What a zinc-binding protein from Pseudomonas asks of a small helical binder

The target is a zinc-binding protein from Pseudomonas, and the sequence used here may be only one domain of it. The binder is a 75-residue minibinder made of helices. Structures and outcomes alike are computed, not measured: every effect below rests on how well a structure prediction model rates the interface, so whether any of these designs really binds is unknown.

Target sequence: MITAMNTAVWEATEHGVGRLDVVLEGKTLEFEFDSPAMNIVGFEHVATSDEDKAKVAKARELLLKPNALFSIADAANCSATSVKLESPLFGDKDDDHDEHAKGGDADHHEHSEIHGHYKFVCDAPAVLKRLDLSQIFKTFPDTKKLQVQLISPGGQSGAEVIAANPTLKF

Starting binder: NEEILEAIRRLYRLMREGKASEEEADLFMKLLKERKKEVKERGEMTREVKREFREYERGYRLYKKLLRFERARQQ

Modelled complex:
């Protein structure tokens, strides 16, 4: 018999609200981050000005540093084995090439999202007792809230995490 | 067609409720892949539709991991 999944797993992202899935399995720690671009770079449109392009480049640089972003405890000795970022803003080839097909409408032609997928191998995963997400809120102040799902051998837990209470137990 | 969409939605609901078997979860993903192919072939893969497929796929991935952990916990 499977325990019913937490309803937070199934909630959509929106302005100010991002999503983070965390899976700890054996020595493998995996993060999947989903957010509207507004929460990360402060706008939703295609970055055409030099100022917007600089914001996108800075955000990408920060998202490529997951140990700091997710405050992964040094004692767990986690090494990244995969870091993948996808967004129309980054010029990535997720699904943007299908925009020549008849889809979308005038109300959505500048909307964008950012997806990050991170894998780590940790020598001492048992020391991972808490997930502290305060650094995400400091780094991306337009992110007000994260819908977090944590899946580990102990089961599933989910929480709405905000800067005032940024910690979740494994 | 509508019958395939109804089956996808029903199986997704079973996964959300923790009631889907592994076979039902795998059927969900099979049907979802077939539907995704059809939508892409018709040129109906808008950004919003892509996001919906991503959400369904995410739910399947998380559910499969929960099933794996449940089996391990019972040993």
């Amino acid at each position: 018999m499977i325990t019913a999944m937490n309803t937070a797993v199934w909630e959509a992202t929106e302005h100010g609200v991002g999503r983070l899935d965390v899976v700890l399995e054996g020595k493998t720690l995996e993060f999947e981050f989903d957010s509207p671009a507004m929460n990360i770079v402060g706008f939703e449109h295609v970055a055409t000005s030099d100022e917007d392009k600089a914001k996108v480049a800075k955000a990408r640089e920060l998202l490529l540093k997951p140990n700091a972003l997710f405050s992964i405890a040094d004692a767990a000795n986690c090494s990244a084995t995969s870091v993948k970022l996808e967004s129309p803003l980054f010029g990535d080839k997720d699904d943007d090439h299908d925009e020549h097909a008849k889809g979308g409408d005038a109300d959505h032609h500048e909307h964008s999202e950012i997806h990050g997928h991170y894998k780590f191998v940790c020598d001492a995963p048992a020391v991972l007792k808490r997930l502290d997400l305060s650094q995400i809120f400091k780094t991306f102040p337009d992110t007000k809230k994260l819908q977090v799902q944590l899946i580990s051998p102990g089961g599933q837990s989910g929480a709405e995490v905000i800067a005032a209470n940024p910690t979740l137990k494994f | 067609n509508e019958e395939i969409l109804e089956a996808i939605r029903r199986l997704y609901r079973l996964m959300r409720e923790g009631k889907a078997s592994e076979e039902e979860a795998d059927l969900f993903m099979k049907l979802l892949k077939e539907r995704k192919k059809e939508v892409k072939e018709r040129g109906e893969m808008t950004r919003e539709v892509k996001r919906e497929f991503r959400e369904y796929e995410r739910g399947y991935r998380l559910y499969k991991k929960l099933l794996r952990f449940e089996r391990a916990r019972q040993q």

The site is mostly a set of target strands rich in acids: D21, E25, E30, E32, D34 and E113. R19 sits among them as a positive spot, V23 and I151 add greasy patches, and loops around W10, H111 and P153 frame the edges. The binder lays its long third helix across this. In the starting model, R51, R58, R61, K65 and R68 pair with target acids, E55 pairs with R19, and L62, L66 and F69 pack near I151. Helix 1 adds Y12 and R16 near W10. Each variant below is compared with the parent, meaning the best design so far.

Start with G43M, in the loop before helix 3. G43 has no steady contact with the target. G43M is predicted to be binding-neutral, so the parent stays. M43 finds no lasting contact either, which fits the flat result.

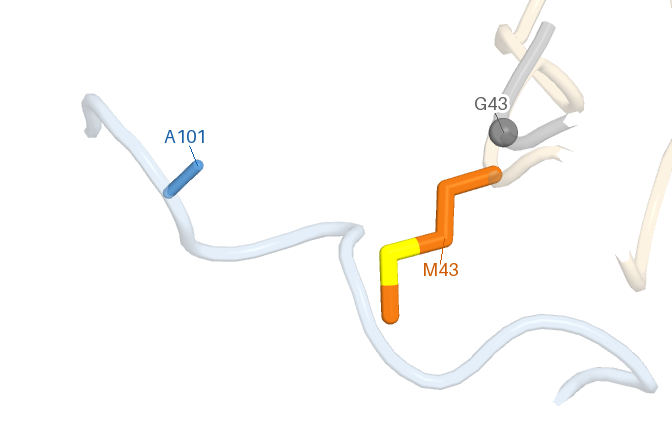
Close-up of G43M, with the old side chain in gray, the new one in orange and the target's A101 in blue. Throughout, dashed lines are the polar contacts of just the one model drawn; a bond that most other predictions lack is treated as absent in the text.

The next variant is R16L+L62K+F69E. On helix 1, R16 packs on the target's W10 and makes a backbone hydrogen bond with M5. On helix 3, L62 packs on D21 and I151, and F69 packs on E25, I151, S152 and P153. The likely effect of R16L+L62K+F69E is that binding gets much weaker, and the parent is kept. The model gives no trustworthy placement for the new side chains. One plausible contributor is E69, which brings a negative charge close to the target's E25, but the three changes can't be separated.

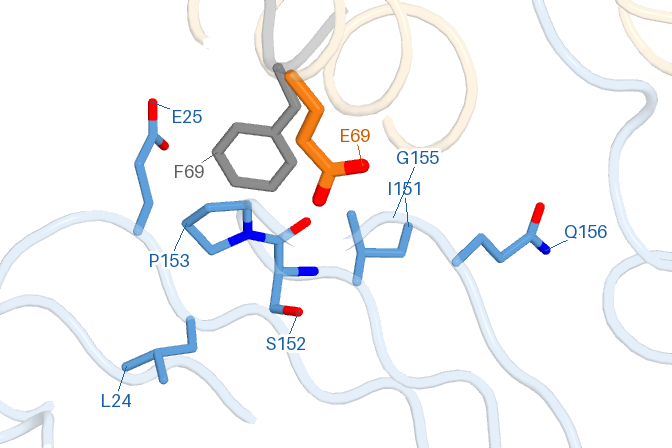
Close-up of F69E laid onto the earlier design's pose, with the target's L24, E25, I151, S152, P153, G155 and Q156.

K50R+E70R changes two helix 3 positions. K50 only grazes the target's D96 and D98, while E70 packs on I2. After K50R+E70R, the binder is predicted to hold on to the target more loosely than the parent does, so the parent remains. The modelled pose is too uncertain to read new contacts from. K50R keeps the positive charge, so lost charge at 50 isn't the explanation, and the contacts don't supply another.

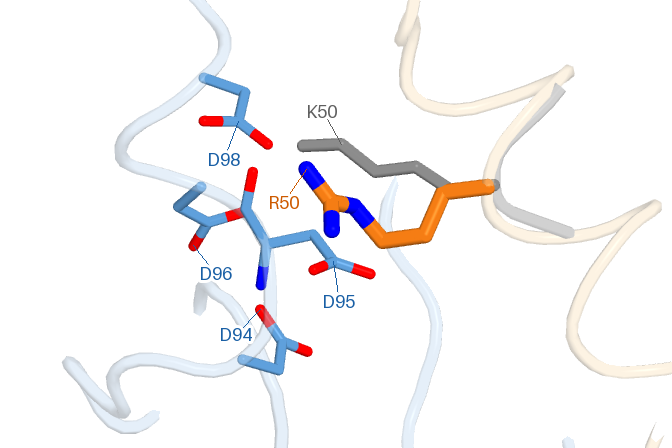
Close-up of K50R laid onto the earlier design's pose, with the target's D94, D95, D96 and D98.

G43V+R47S+Y63M returns to the loop and adds two helix 3 changes. G43 is still without a steady contact, R47 packs on the target's H111 and hydrogen-bonds to its backbone, and Y63 packs on I2 and M5. Benchmarked against the parent, the G43V+R47S+Y63M variant ranked lower for predicted binding and is dropped. Its new contacts can't be assigned with confidence. Serine is much shorter than arginine and carries no charge, so lost reach at 47 may contribute, though nothing here isolates it.

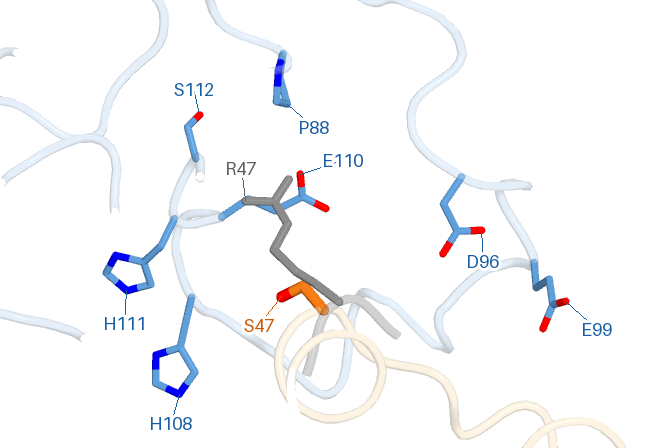
Close-up of R47S, with the target's P88, D96, E99, H108, E110, H111 and S112.

K50I+R51M+F69T stays on helix 3. K50 grazes D96 and D98, R51 packs on the target's E113 and forms a salt bridge with it, and F69 packs on E25, I151, S152 and P153. K50I+R51M+F69T is a predicted loss for binding, and the parent stands. Again the model doesn't settle where the new side chains go. Methionine can't replace the charge pairing with E113, which is a reasonable suspect, but the blame can't be divided among the three.

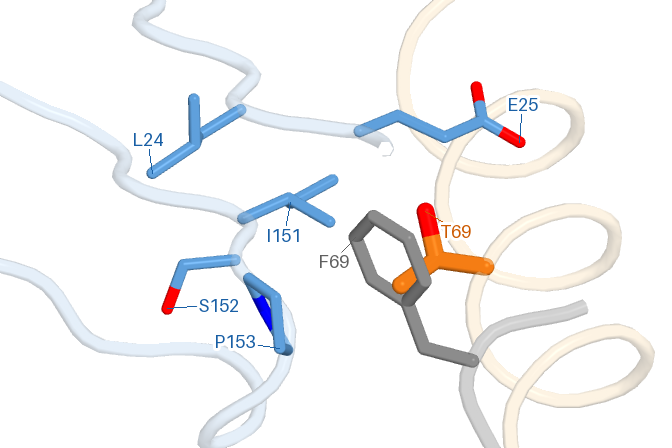
Close-up of F69T, with the target's L24, E25, I151, S152 and P153.

K65Y is a single change in the middle of helix 3. K65 packs on the target's V23 and forms a salt bridge with E30. The likely effect of K65Y is that binding gets stronger, by prediction, and this variant becomes the parent. Y65 packs on V23, E25 and I151 and hydrogen-bonds to E30, while R16 drops its backbone bond with M5. Tyrosine is both aromatic and polar, so it probably suits a spot where greasy residues sit beside an acid.

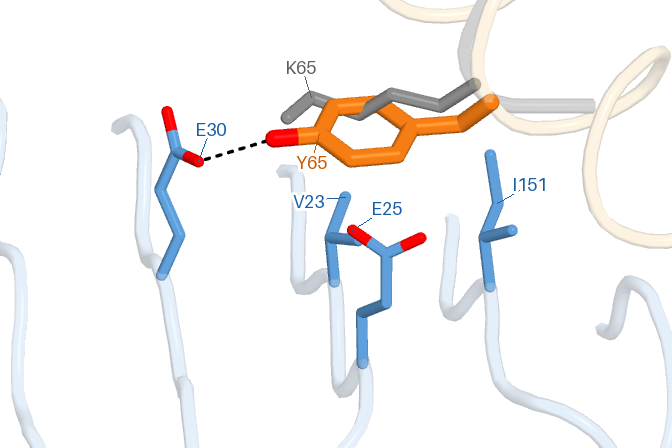
Close-up of K65Y, with the target's V23, E25, E30 and I151.

R51Q+R54Y+L66E is built on that parent. R51 packs on and pairs with E113, R54 also pairs with E113 and packs on H115, and L66 packs on M5, I151 and Q156. After R51Q+R54Y+L66E, the binder is expected to hold on to the target more loosely than the parent does, so the changes aren't carried forward. The whole pose shifts. Q51 hydrogen-bonds to D34 and H115 and still packs on E113, Y54 hydrogen-bonds to E32 and packs on D34 and H115, and E66 hydrogen-bonds to Q156. New polar contacts are plentiful, then, yet the prediction is worse. Putting a charge where leucine packed on M5 and I151 may be part of the cost.

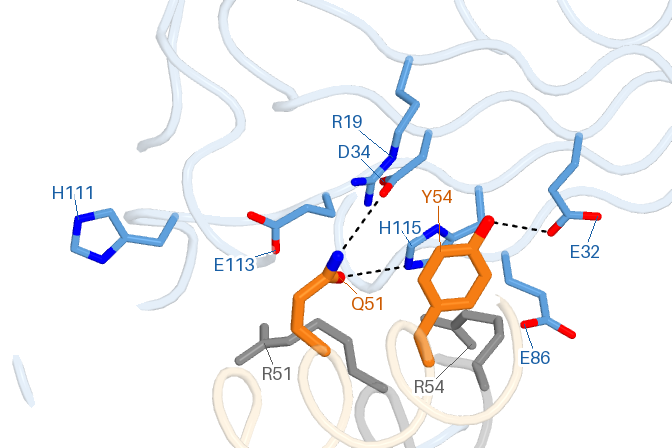
Close-up of R51Q and R54Y, with the target's R19, E32, D34, E86, H111, E113 and H115.

E6R+R16D+R54H mixes helix 1 and helix 3. E6 has no steady contact, R16 packs on W10, and R54 pairs with E113 and packs on H115. Benchmarked against the parent, the E6R+R16D+R54H variant ranked higher for predicted binding and takes over as parent. The pose shifts here too. H54 hydrogen-bonds to E32 and D34 and keeps its packing on H115, D16 hydrogen-bonds to T7 and makes a backbone bond with M5, and R6 touches nothing steadily. Y12 no longer packs on W10. Histidine can hydrogen-bond to acids, which likely suits position 54, but the gain belongs to the set.

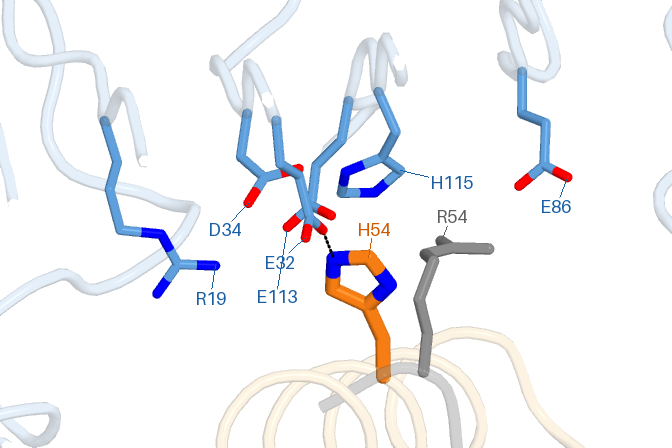
Close-up of R54H, with the target's R19, E32, D34, E86, E113 and H115.

E17Y+R47F+Y63E touches helix 1 once and helix 3 twice. E17 grazes I2 and A4, R47 now only brushes S112, and Y63 packs on I2 and M5. E17Y+R47F+Y63E is a predicted loss for binding, and the parent is kept. F47 packs on H111, but Y17 and E63 find no steady partner, and the shifted pose loses the D16 backbone bond with M5 and the packing of L67 on I2. A charged glutamate is a poor stand-in for tyrosine beside greasy I2 and M5, which may account for some of the drop.

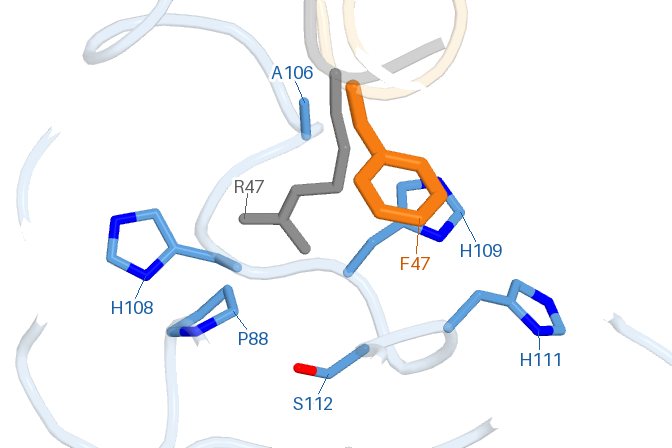
Close-up of R47F, with the target's P88, A106, H108, H109, H111 and S112.

E23A+F69A+A72L covers helix 2 and the far end of helix 3. E23 and A72 have no steady contact, while F69 packs on E25, I151, S152 and P153. The likely effect of E23A+F69A+A72L is that binding gets stronger, again by prediction, and the variant becomes the parent. A69 barely meets S152, and A23 and L72 stay off the target. Meanwhile Y65 packs on I151, R68 packs on E25, and R73 hydrogen-bonds to the backbone of P153. The smaller alanine may leave room for these neighbors, though the three changes came together.

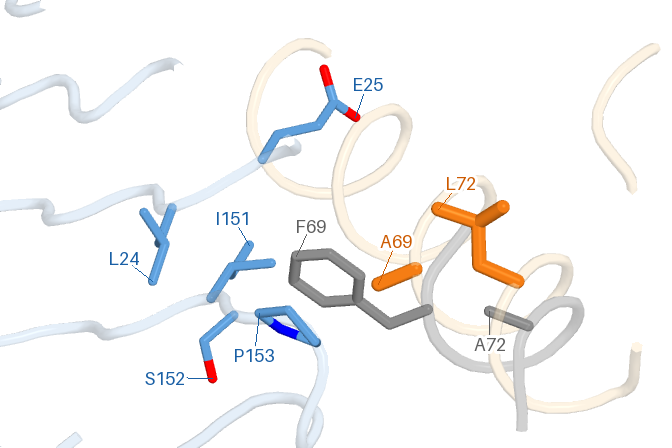
Close-up of F69A and A72L, with the target's L24, E25, I151, S152 and P153.

R58H is tested alone. R58, mid-helix 3, packs on R19 and D21 and forms a salt bridge with D21, despite the like charge of R19 nearby. After R58H, the binder is predicted to hold on to the target more loosely than the parent does, and R58 stays. H58 hydrogen-bonds to D21 and packs on W10 and R19, but the pose shifts, R51 loses its salt bridge with E113, and L62 no longer packs on I151. Histidine is shorter and less reliably charged than arginine, so it probably anchors less well at D21.

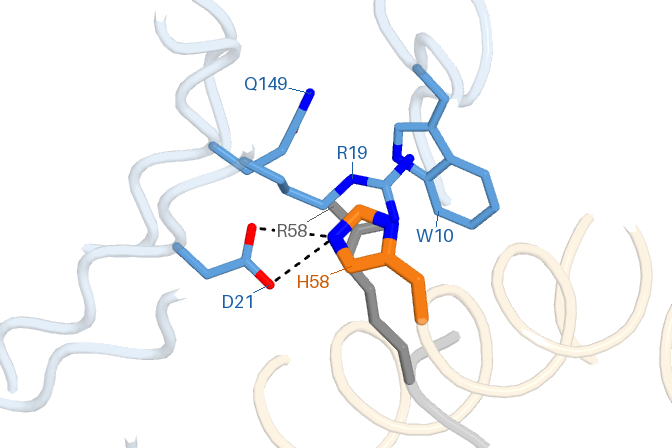
Close-up of R58H, with the target's W10, R19, D21 and Q149.

L5F is another single change, near the start of helix 1, where L5 just grazes I2. Benchmarked against the parent, the L5F variant ranked equally for predicted binding, so the parent is unchanged. F5 has no steady contact, and the added bulk seems to buy nothing.

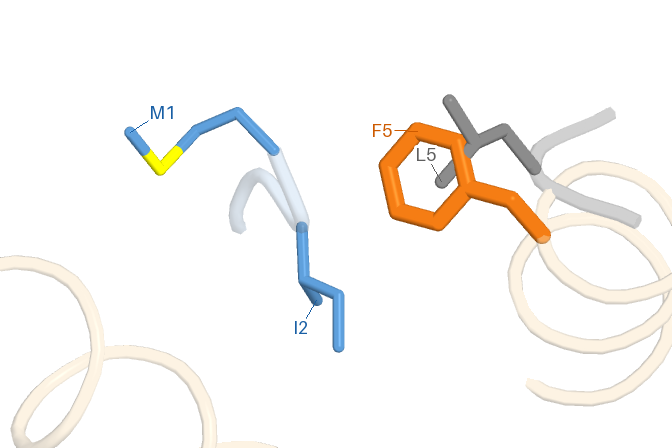
Close-up of L5F, with the target's M1 and I2.

E55A+R58N takes two charged residues from helix 3. E55 forms a salt bridge with R19, and R58 pairs with D21 while packing on D21 and R19. E55A+R58N is a large predicted loss for binding, and the parent stays. No reliable pose emerges for the new residues. Neither alanine nor asparagine carries a charge, so both salt bridges would be gone, a likely reason for the size of the drop.

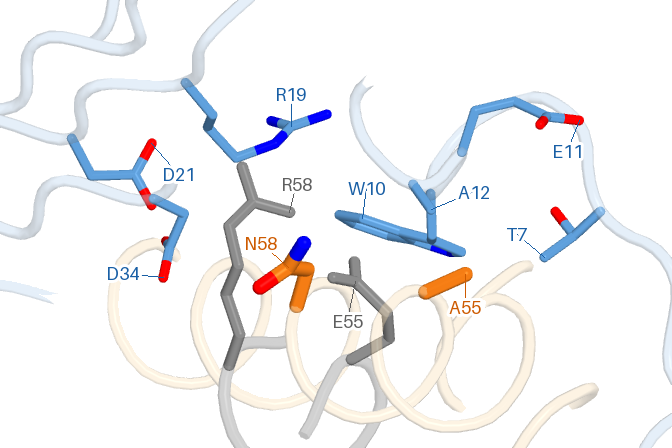
Close-up of R58N and E55A, with the target's T7, W10, E11, A12, R19, D21 and D34.

L66K+R68N changes two near neighbors on helix 3. L66 packs on Q156, and R68 packs on E25 and forms a salt bridge with it. The likely effect of L66K+R68N is that binding gets weaker, by prediction, so neither change is kept. K66 only skims I151 and Q156, N68 hydrogen-bonds to E25, and R73 stops packing on P153. Asparagine is neutral, so trading a salt bridge for a hydrogen bond may be a poor deal here, but K66 could matter as well.

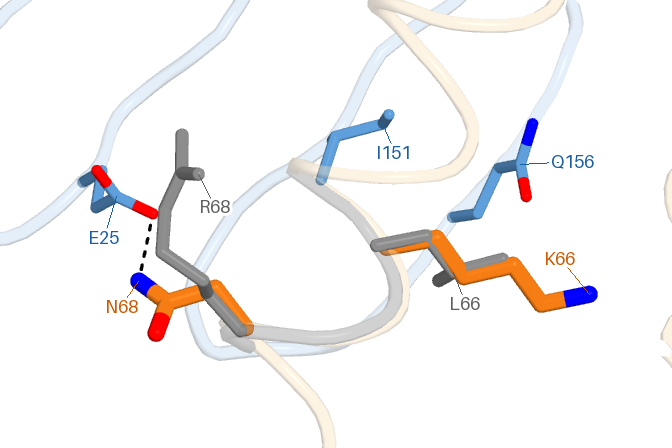
Close-up of L66K and R68N, with the target's E25, I151 and Q156.

L27Y+L66A pairs a helix 2 change with one on helix 3. L27 has no steady contact, and L66 packs on Q156. After L27Y+L66A, the binder is predicted to hold on to the target more tightly than the parent does, and the variant becomes the new parent. Y27 still touches nothing steadily, and A66 barely meets I151 and Q156. R51 gains packing on E113, while R73 gives up its bond to the P153 backbone. These contacts don't really explain the gain, and it can't be assigned to either change.

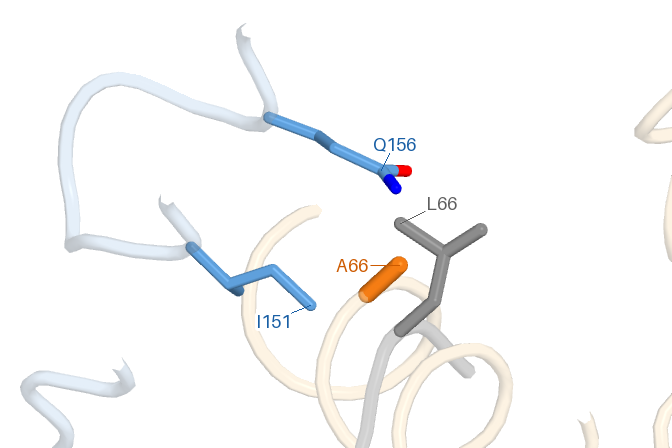
Close-up of L66A, with the target's I151 and Q156.

That variant is the overall best, predicted to bind far better than the starting design. It carries K65Y, E6R+R16D+R54H, E23A+F69A+A72L and L27Y+L66A.

Final binder: NEEILRAIRRLYRLMDEGKASEAEADYFMKLLKERKKEVKERGEMTREVKREFHEYERGYRLYKYALRAERLRQQ

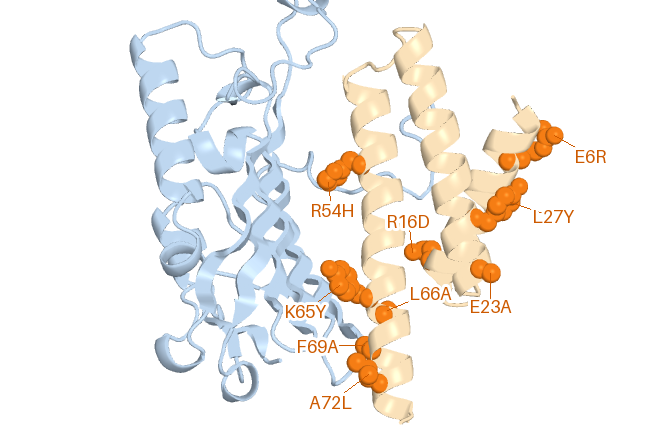
The whole final complex, with the target in pale blue, the binder in pale orange, and the side chains that differ from the start as orange spheres.

So what does this target want? The predictions favor a long helix carrying positive side chains against its acids. In the final model R51 pairs with E113, R58 with D21, R61 with D21, E30 and E32, and R68 with E25. The evidence is firmest at 58, where histidine alone is worse; at 51 and 68, the replacements lost only in company. R61 was never varied. R47 pairs with E110 in the final model, and both sets that replaced it did worse. Keep a negative residue at 55 to face R19, since removing it together with R58 is predicted to be very costly.

Position 65 wants tyrosine, the clearest single gain, packing along V23 and I151 while hydrogen-bonding to E30. Position 54 looks good as histidine, near E32, D34 and H115, though that change came with two others. L62 still packs on D21 and I151, and its one replacement, lysine, sat in a set that did much worse.

Bigger isn't always better. Alanine at 66 and at 69 appears in improved sets, while glutamate or lysine at 66, and glutamate or threonine at 69, appear only in worse ones. Avoid charge at 66, and especially a negative charge at 69 near E25, with the caution that none of these was tested alone. Finally, don't expect much from adding bulk where the binder hardly meets the target: G43M and L5F are both predicted to change nothing.